Interviewer: The target is an Imm33-like domain-containing protein from Gammaproteobacteria: MTKEQILLCEKYSTEYYGIDFDQKVGIALQTLESEPLHALRHVDEKGTSGWFIWGGEFKDDSEFFQSLCGVHLHKYCPHILKYLALKPGYRIMIDRKGFEDIWFDNELIS

The starting binder is a nanobody, numbered sequentially: QVQLVESGGGLVQAEGSLRLSCLVSGDIGTIILAGWYRQAPGKQREFVARIGLFGDTKYADSVRGRFTISKDNSKKTLYLQMGSLQPEDTAVYYCRLLSLRAYWGQGTQVTVSS

In silico complex, binder last:
Amino acid sequence: MTKEQILLCEKYSTEYYGIDFDQKVGIALQTLESEPLHALRHVDEKGTSGWFIWGGEFKDDSEFFQSLCGVHLHKYCPHILKYLALKPGYRIMIDRKGFEDIWFDNELIS
Amino acid sequence: QVQLVESGGGLVQAEGSLRLSCLVSGDIGTIILAGWYRQAPGKQREFVARIGLFGDTKYADSVRGRFTISKDNSKKTLYLQMGSLQPEDTAVYYCRLLSLRAYWGQGTQVTVSS
């Protein structure tokens, strides 16, 4: 839990819904140099956070996403961390120059 | 163009079994979450089971222990093995696949007679 995460949830008027550090995210590690960075959170379960993170284009490739424990995210994608307390249903599109588009998509949690 | 087609429904006696299949045609992208939902006449659509990209599963309490969700990534096919069926399981069953967006099948009827 960080102050940045709390402030972000307050900015978008939504509850804090953190991840446990042993929960996994799906992350397309080979894409993280491409912008914009994308994330979406579907329903979470024991052991998985529901988060999927990638840069640039989403691809049809069975190996596109790798599983990563949340505790390691700071090494690979620190810029995304402040967003990861948004509840299931949120989508994120950001870049490193200050662009930020965050919205709720009920189809992620139906 | 993406289409999801359910099959394997039908009429079965109570305590019987059915296996539902959901076949994807078209380029859907990477499927990050797959699931089954059902809707009985006059009721809201309800969650039945889902399976995540990394194999994690969840079931509605009403079907836990009786139904098993699985997938075959090479065939891009989602399955629901339904056992110990009861008349309360009578519904139209829908598959739902999440990639960048959600896709729904048209449904397959399951009718369980007593």

Designer: Every structure and binding effect here is a model's prediction, and none is measured.

Interviewer: The binder's Leu100, in CDR3, rests on target Trp54 and Phe58, and its backbone hydrogen-bonds to Arg91. Would Leu100 to Ile compromise the hold?

Designer: Unlikely; the predicted hold stays about the same. Ile loses Trp54 but keeps the other contacts, which apparently suffice. The starting design remains our reference, the best so far.

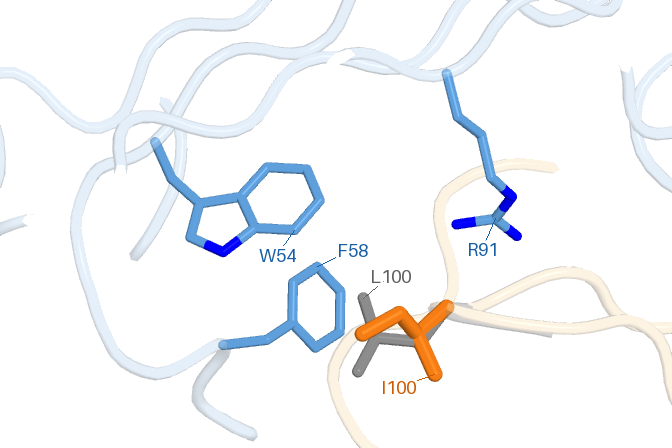
Leu100 to Ile beside target Trp54, Phe58 and Arg91, with the old side chain gray, the new one orange and target residues blue. In every panel, a dashed line is a polar contact in that particular model; a bond that most other predictions lack is treated as absent in the text.

Interviewer: In CDR1, Thr30 touches target Phe58 and Phe65 and hydrogen-bonds to the backbone of Lys59 and Asp61. What's the verdict on Thr30 to Tyr?

Designer: Unfavourable, with far weaker predicted binding. The model finds no convincing placement for the binder. Tyr probably cannot fit where Thr's short side chain reaches the target backbone.

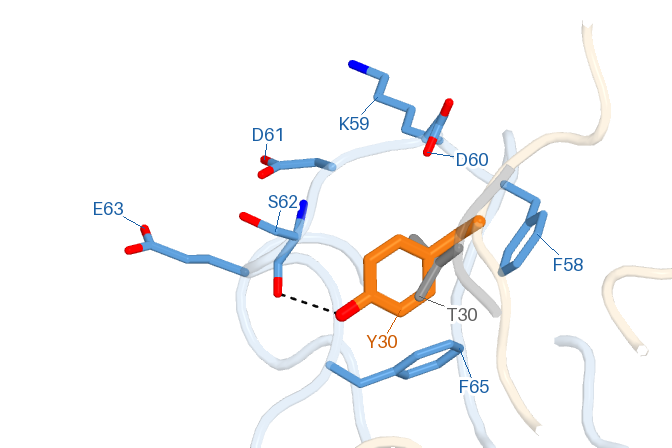
Thr30 to Tyr, with target Phe58, Lys59, Asp61 and Phe65.

Interviewer: Leu98, in CDR3, sits against target His42 and Leu108. What happens if we go with Leu98 to Tyr?

Designer: Predicted binding gets much weaker, and the binder's position becomes uncertain. The space likely suits Leu better than a long, rigid ring.

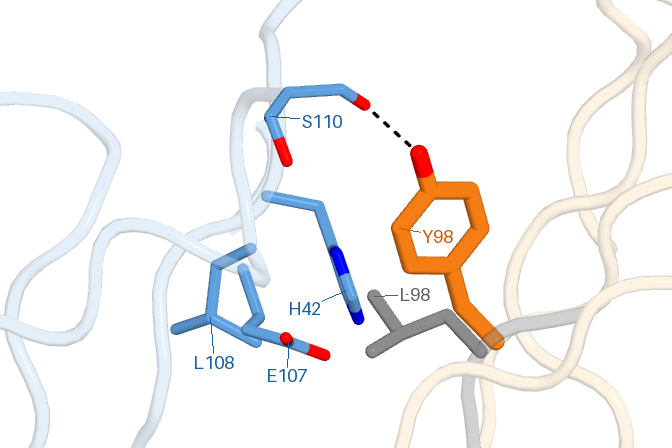
Leu98 to Tyr, with target His42 and Leu108.

Interviewer: Leu33, in CDR1, also touches target His42. Is the Leu33 to Pro variant a stronger binder than the reference?

Designer: No, it's predicted to be far weaker, with no reliable pose. Pro restricts the backbone and removes its amide hydrogen, which may distort the loop.

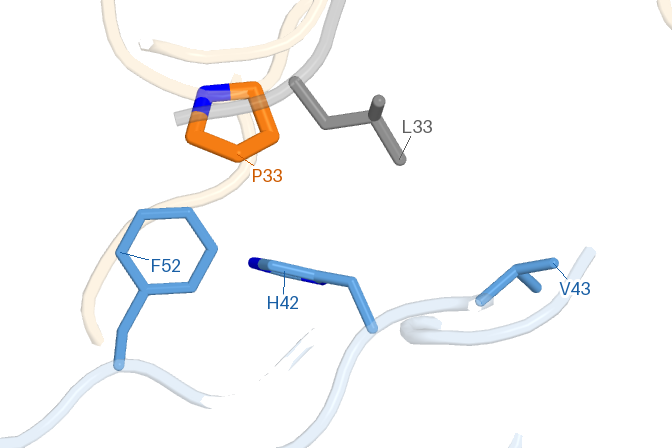
Leu33 to Pro, with target His42, Val43 and Phe52.

Interviewer: Ala102, in CDR3, lies against target Glu107. Would Ala102 to Phe loosen the hold?

Designer: Yes, the model expects so. Phe adds target Leu108, and the binder's Ile32 picks up Phe58. But Ile32 and Leu98 both leave target His42, and Arg96 stops packing against target Ser110. The extra bulk seems to shift the binder.

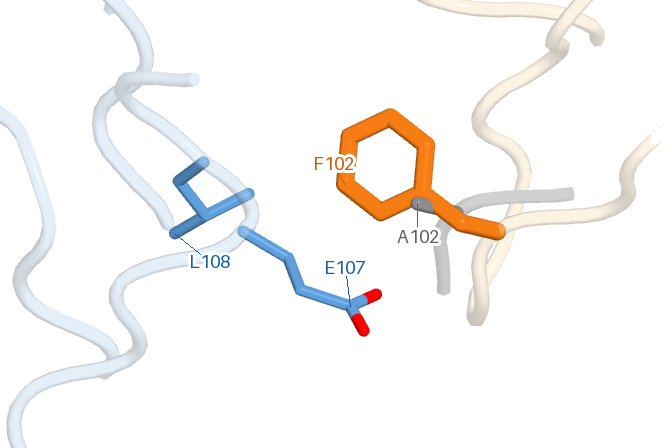
Ala102 to Phe, with target Glu107 and Leu108.

Interviewer: In CDR2, Asp56 touches target Thr48, and Lys58 touches target Glu45. What's the verdict on Asp56 to Gly with Lys58 to Arg?

Designer: Favourable: predicted binding improves, and both mutations enter the reference. Gly56 has no lasting target contact and Arg58 only grazes Glu45, so the contacts don't explain the gain, and neither mutation can claim it alone.

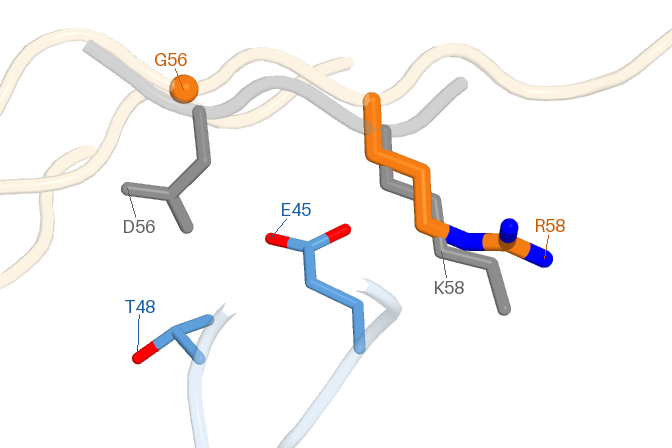
Asp56 to Gly and Lys58 to Arg, with target Glu45 and Thr48.

Interviewer: In CDR1, Gly29 brushes target Phe58 and Asp60, while Ile32 nestles among target Leu40, His42, Phe52 and Phe65. What happens with Gly29 to Asp plus Ile32 to His?

Designer: Predicted binding falls sharply, with no dependable pose. Asp could repel target Asp60, and His brings polarity into a largely greasy patch. Either or both could be responsible.

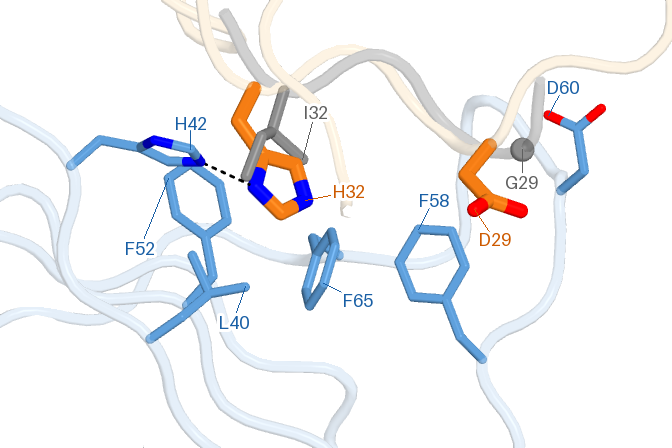
Gly29 to Asp and Ile32 to His, with target Leu40, His42, Phe52, Asp60 and Phe65.

Interviewer: Back to Leu98, against target His42 and Leu108. Does Leu98 to Phe make a stronger binder than the reference?

Designer: No, a weaker one in the prediction. Phe keeps Leu108 but trades His42 for Glu107, and the binder's Ile32 moves from target His42 to Phe58. With Tyr also faring poorly, the ring itself looks like a bad fit.

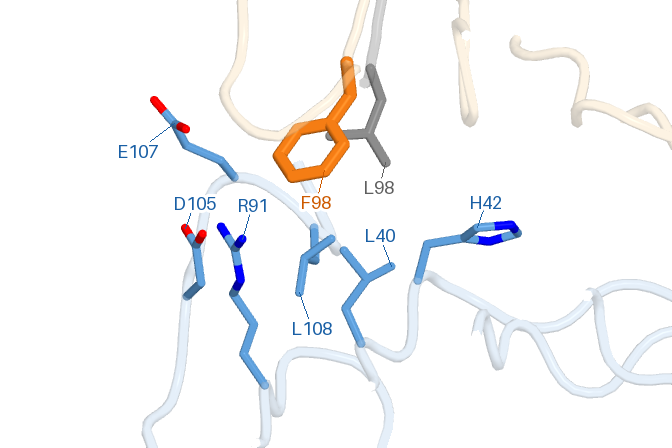
Leu98 to Phe, with target His42, Glu107 and Leu108.

Interviewer: Thr30 has that packing on target Phe58 and Phe65, plus its bonds to the target backbone. Would Thr30 to Ile compromise the hold?

Designer: Yes, severely, according to the model. Ile touches target Phe58 and Ser62, and its backbone bonds to Asp60, but Phe65 and the bonds to Lys59 and Asp61 are lost. Ile is branched like Thr, so the missing hydroxyl probably matters.

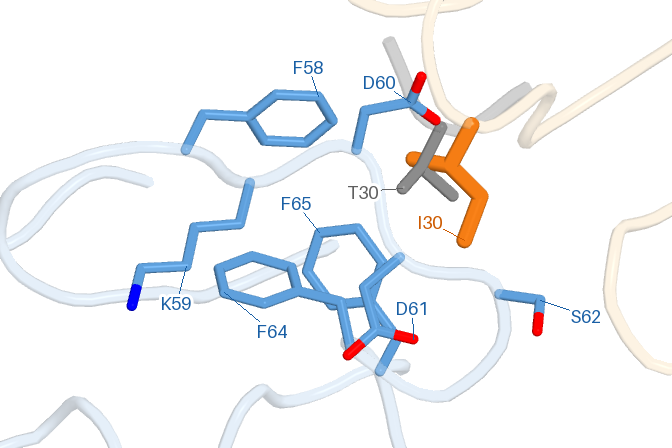
Thr30 to Ile, with target Phe58, Lys59, Asp60, Asp61, Ser62 and Phe65.

Interviewer: What's the verdict on Ala102 to Ser, where Ala meets target Glu107?

Designer: Unfavourable, with weaker predicted binding. Ser keeps the contact and even hydrogen-bonds to Glu107, so the contacts offer no explanation. Perhaps the bond doesn't repay the cost of taking water away from polar groups.

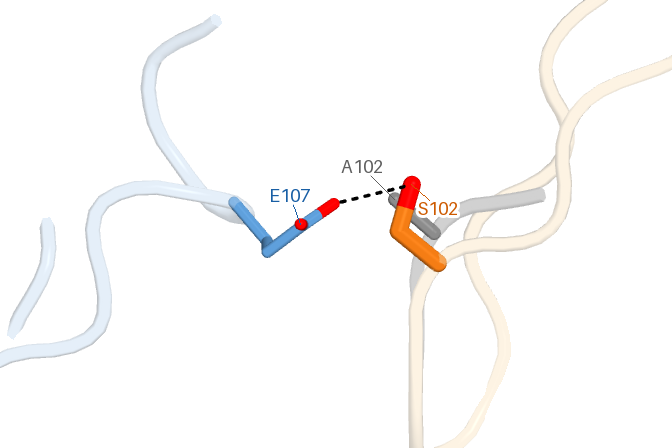
Ala102 to Ser, with target Glu107.

Interviewer: Arg96, in CDR3, hydrogen-bonds to the backbone of target Glu107 and leans on Ser110. What happens with Arg96 to Lys?

Designer: Predicted binding improves, and Lys96 joins the reference. It keeps the Glu107 bond and adds one to Ser110. Its compact charged tip may fit better among those oxygens than Arg's broad one.

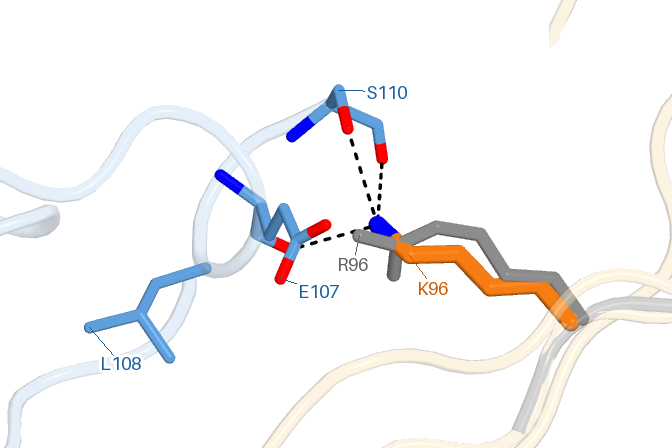
Arg96 to Lys, with target Glu107, Leu108 and Ser110.

Interviewer: Leu53, in CDR2, lies on target Phe52 and Phe65. Is the Leu53 to Asp variant stronger than the reference?

Designer: No, it's predicted to be much weaker. Asp keeps only Phe52. The binder's Leu98 also loses target His42, though Ile32 gains Phe58. A short, charged side chain presumably covers these aromatic rings poorly.

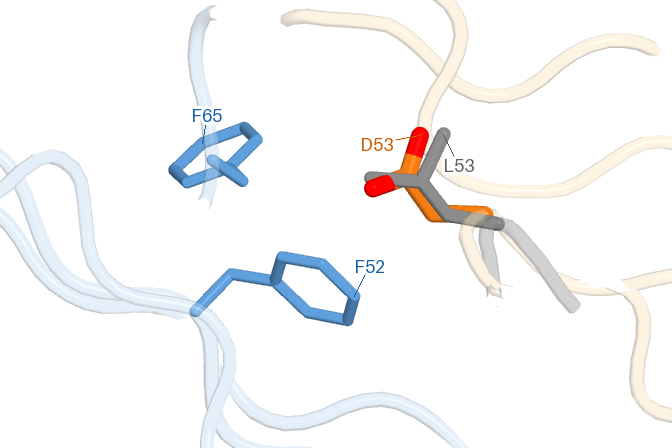
Leu53 to Asp, with target Phe52 and Phe65.

Interviewer: In the current reference, Arg58 rests against target Glu45. Would Arg58 to Ala weaken the hold?

Designer: Unlikely; the modelled hold barely changes. Ala only skims Glu45, suggesting that a long, positive side chain contributes little here. The reference keeps Arg58.

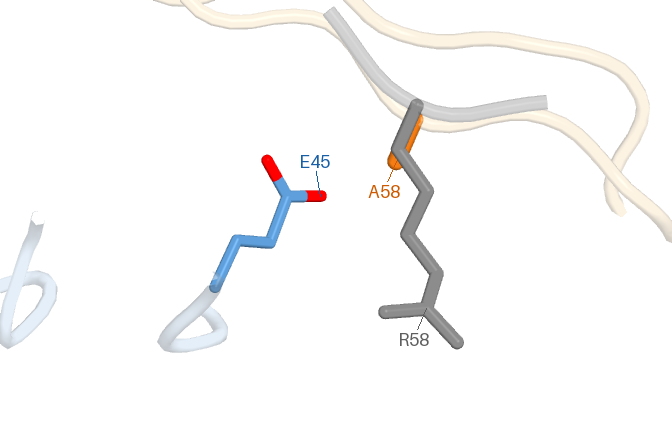
Arg58 to Ala, with target Glu45.

Interviewer: Arg101, in CDR3, makes only glancing contact with target Arg91. What's the verdict on Arg101 to Tyr?

Designer: Favourable: predicted binding improves, so Tyr101 is carried forward. Its contact with Arg91 is just as faint, leaving the cause unclear. Removing a positive charge near another may help.

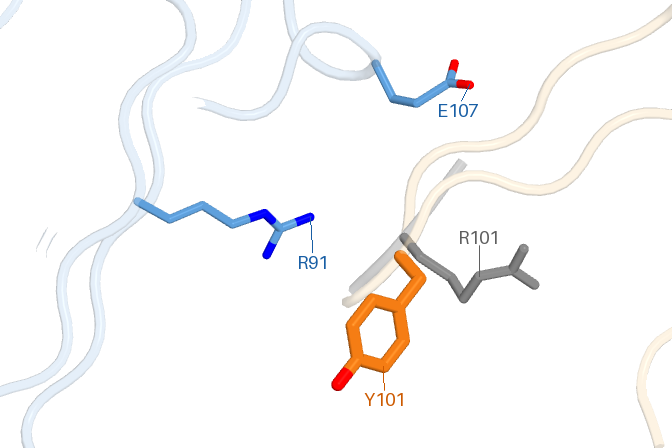
Arg101 to Tyr, with target Arg91 and Glu107.

Interviewer: Gly29 skims target Phe58, Lys59 and Asp60. Leu100 rests on target Trp54 and Phe58, its backbone bonded to Arg91. What happens with Gly29 to Ser plus Leu100 to Trp?

Designer: Predicted binding gets far weaker. Trp keeps Leu's contacts, and Ser29 and the backbone of Thr30 gain hydrogen bonds to target Asp60. However, the binder's framework Lys76 loses its salt bridge to Asp60, and Leu98 leaves target His42. Those losses may outweigh the gains, though we can't separate the mutations.

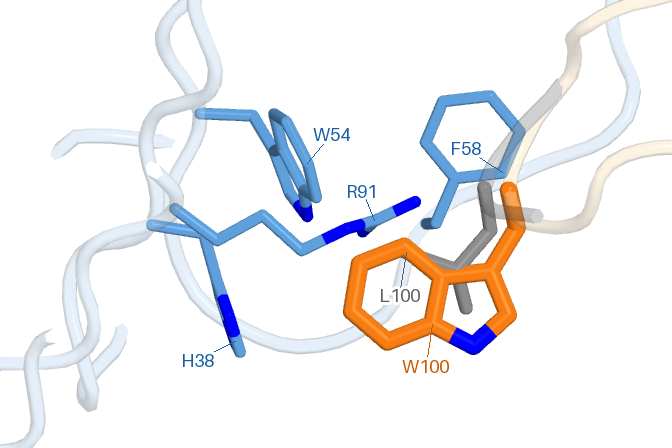
Leu100 to Trp, with target Trp54, Phe58 and Arg91.

Interviewer: Given Gly29's light touch on that same target loop, does Gly29 to Leu alone beat the reference?

Designer: No, predicted binding is weaker. Leu packs against target Asp60, the backbones of Leu29 and Thr30 bond to it, and the binder's Asp27 moves clear of its like charge. Yet the Lys76 salt bridge disappears again. Gly may allow a loop arrangement that side chains disturb.

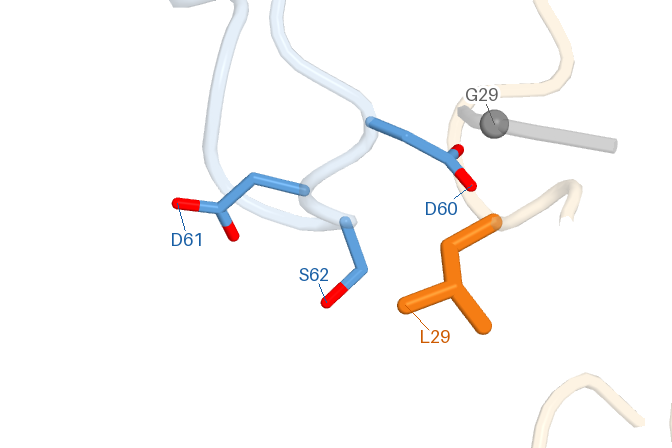
Gly29 to Leu, with the old binder laid onto the new pose, beside target Asp60, Asp61 and Ser62.

Interviewer: In CDR2, Leu53 covers target Phe52 and Phe65, and Phe54 touches both, along with Gly26, Gln66 and Ser67. Would Leu53 to Pro with Phe54 to Leu compromise the hold?

Designer: Yes, the predicted loss is large. Pro retains only Phe52, and Leu54 scarcely reaches Ser67. Elsewhere, the binder's Arg50 loses target Val43, Leu98 loses His42, and Lys96 loses its bond to the Ser110 backbone. Together, the mutations appear to strip away much of the hydrophobic packing.

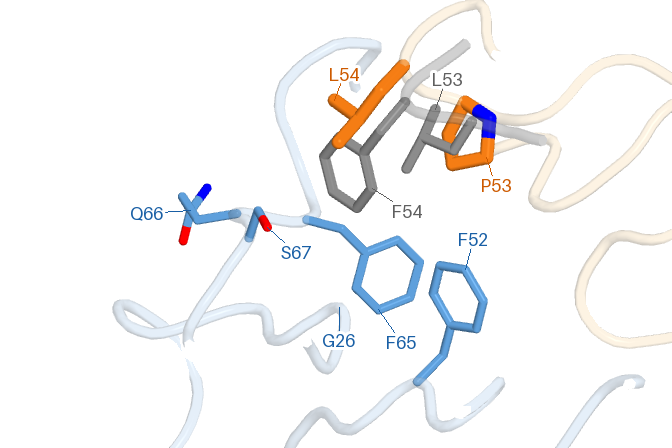
Leu53 to Pro and Phe54 to Leu, with target Gly26, Phe52, Phe65, Gln66 and Ser67.

Interviewer: Lys96 now hydrogen-bonds to target Glu107 and Ser110 and forms a salt bridge with Glu107, while Leu98 contacts target His42 and Leu108. What's the verdict on Lys96 to Tyr with Leu98 to Ile?

Designer: Unfavourable, with much weaker predicted binding and no trustworthy pose. Tyr cannot form the salt bridge, and Ile branches closer to the backbone than Leu. Either change might disrupt the fit.

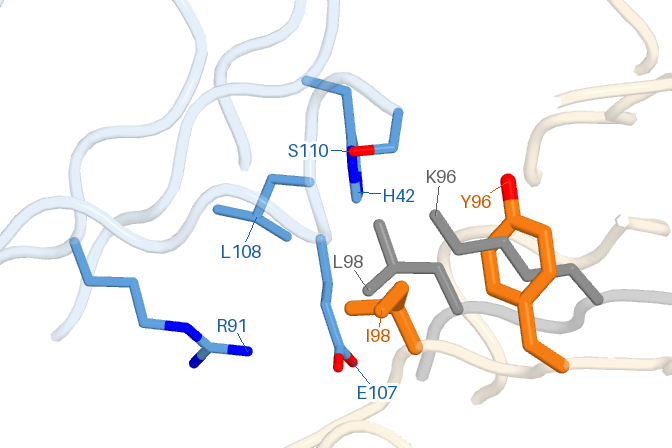
Lys96 to Tyr and Leu98 to Ile, with target His42, Glu107, Leu108 and Ser110.

Interviewer: What happens if we go with Leu53 to Tyr, where Leu meets target Phe52 and Phe65?

Designer: Predicted binding improves, making this the reference. Tyr keeps both contacts and hydrogen-bonds to the backbone of target Ser62, Phe64 and Phe65. Its ring likely supplies the coverage that Asp and Pro lack, while its hydroxyl anchors it.

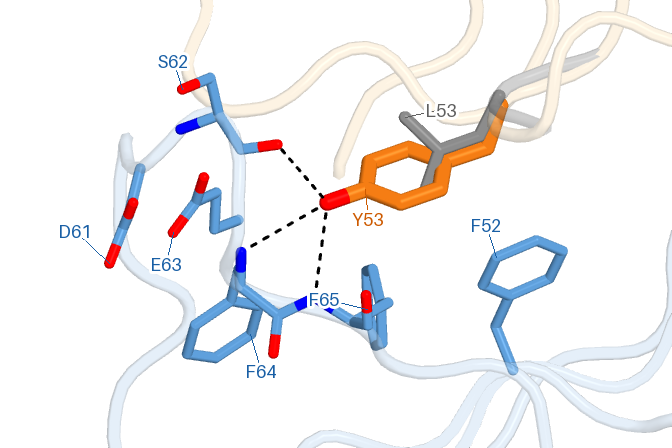
Leu53 to Tyr, with target Phe52, Ser62, Phe64 and Phe65.

Interviewer: Which design is best overall?

Designer: That one, which combines Leu53 to Tyr, Asp56 to Gly, Lys58 to Arg, Arg96 to Lys and Arg101 to Tyr. Its interface is confidently modelled, and it is predicted to bind far better than the start: QVQLVESGGGLVQAEGSLRLSCLVSGDIGTIILAGWYRQAPGKQREFVARIGYFGGTRYADSVRGRFTISKDNSKKTLYLQMGSLQPEDTAVYYCKLLSLYAYWGQGTQVTVSS

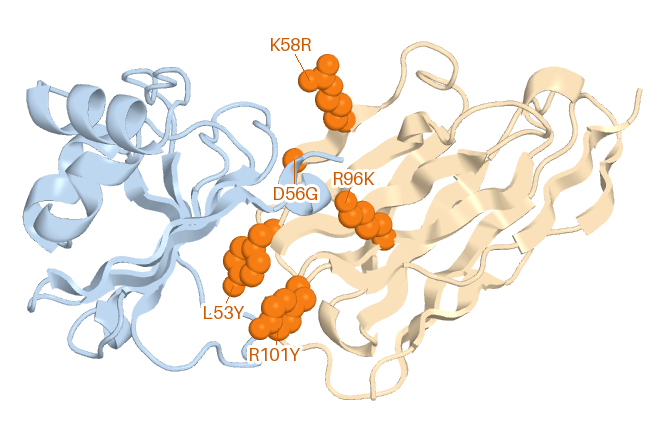
The final complex, with the target pale blue, the binder pale orange and the side chains that differ from the start as orange spheres.

Interviewer: What does this target want from a binder?

Designer: The predictions favour hydrophobic cover for target Phe52 and Phe65, supplied by the binder's Ile32, Tyr53 and Phe54. They also favour well-placed polar groups: the hydroxyls of Thr30 and Tyr53 against the target backbone, and Lys96 beside target Glu107 and Ser110. The binder's Leu33 and Leu98 cover target His42, while Arg50 and Lys76 pair with target Glu45 and Asp60.

On the binder, position 100 accepts Leu or Ile, position 58 tolerates Ala, and Tyr is preferred to Arg at 101. Gly29 and Ala102 look best left alone. The predictions argue against rings at 98, larger side chains at 30, Pro at 33 and Asp at 53. They also warn against judging a mutation by its new hydrogen bonds, since several variants gain them and still have weaker predicted binding.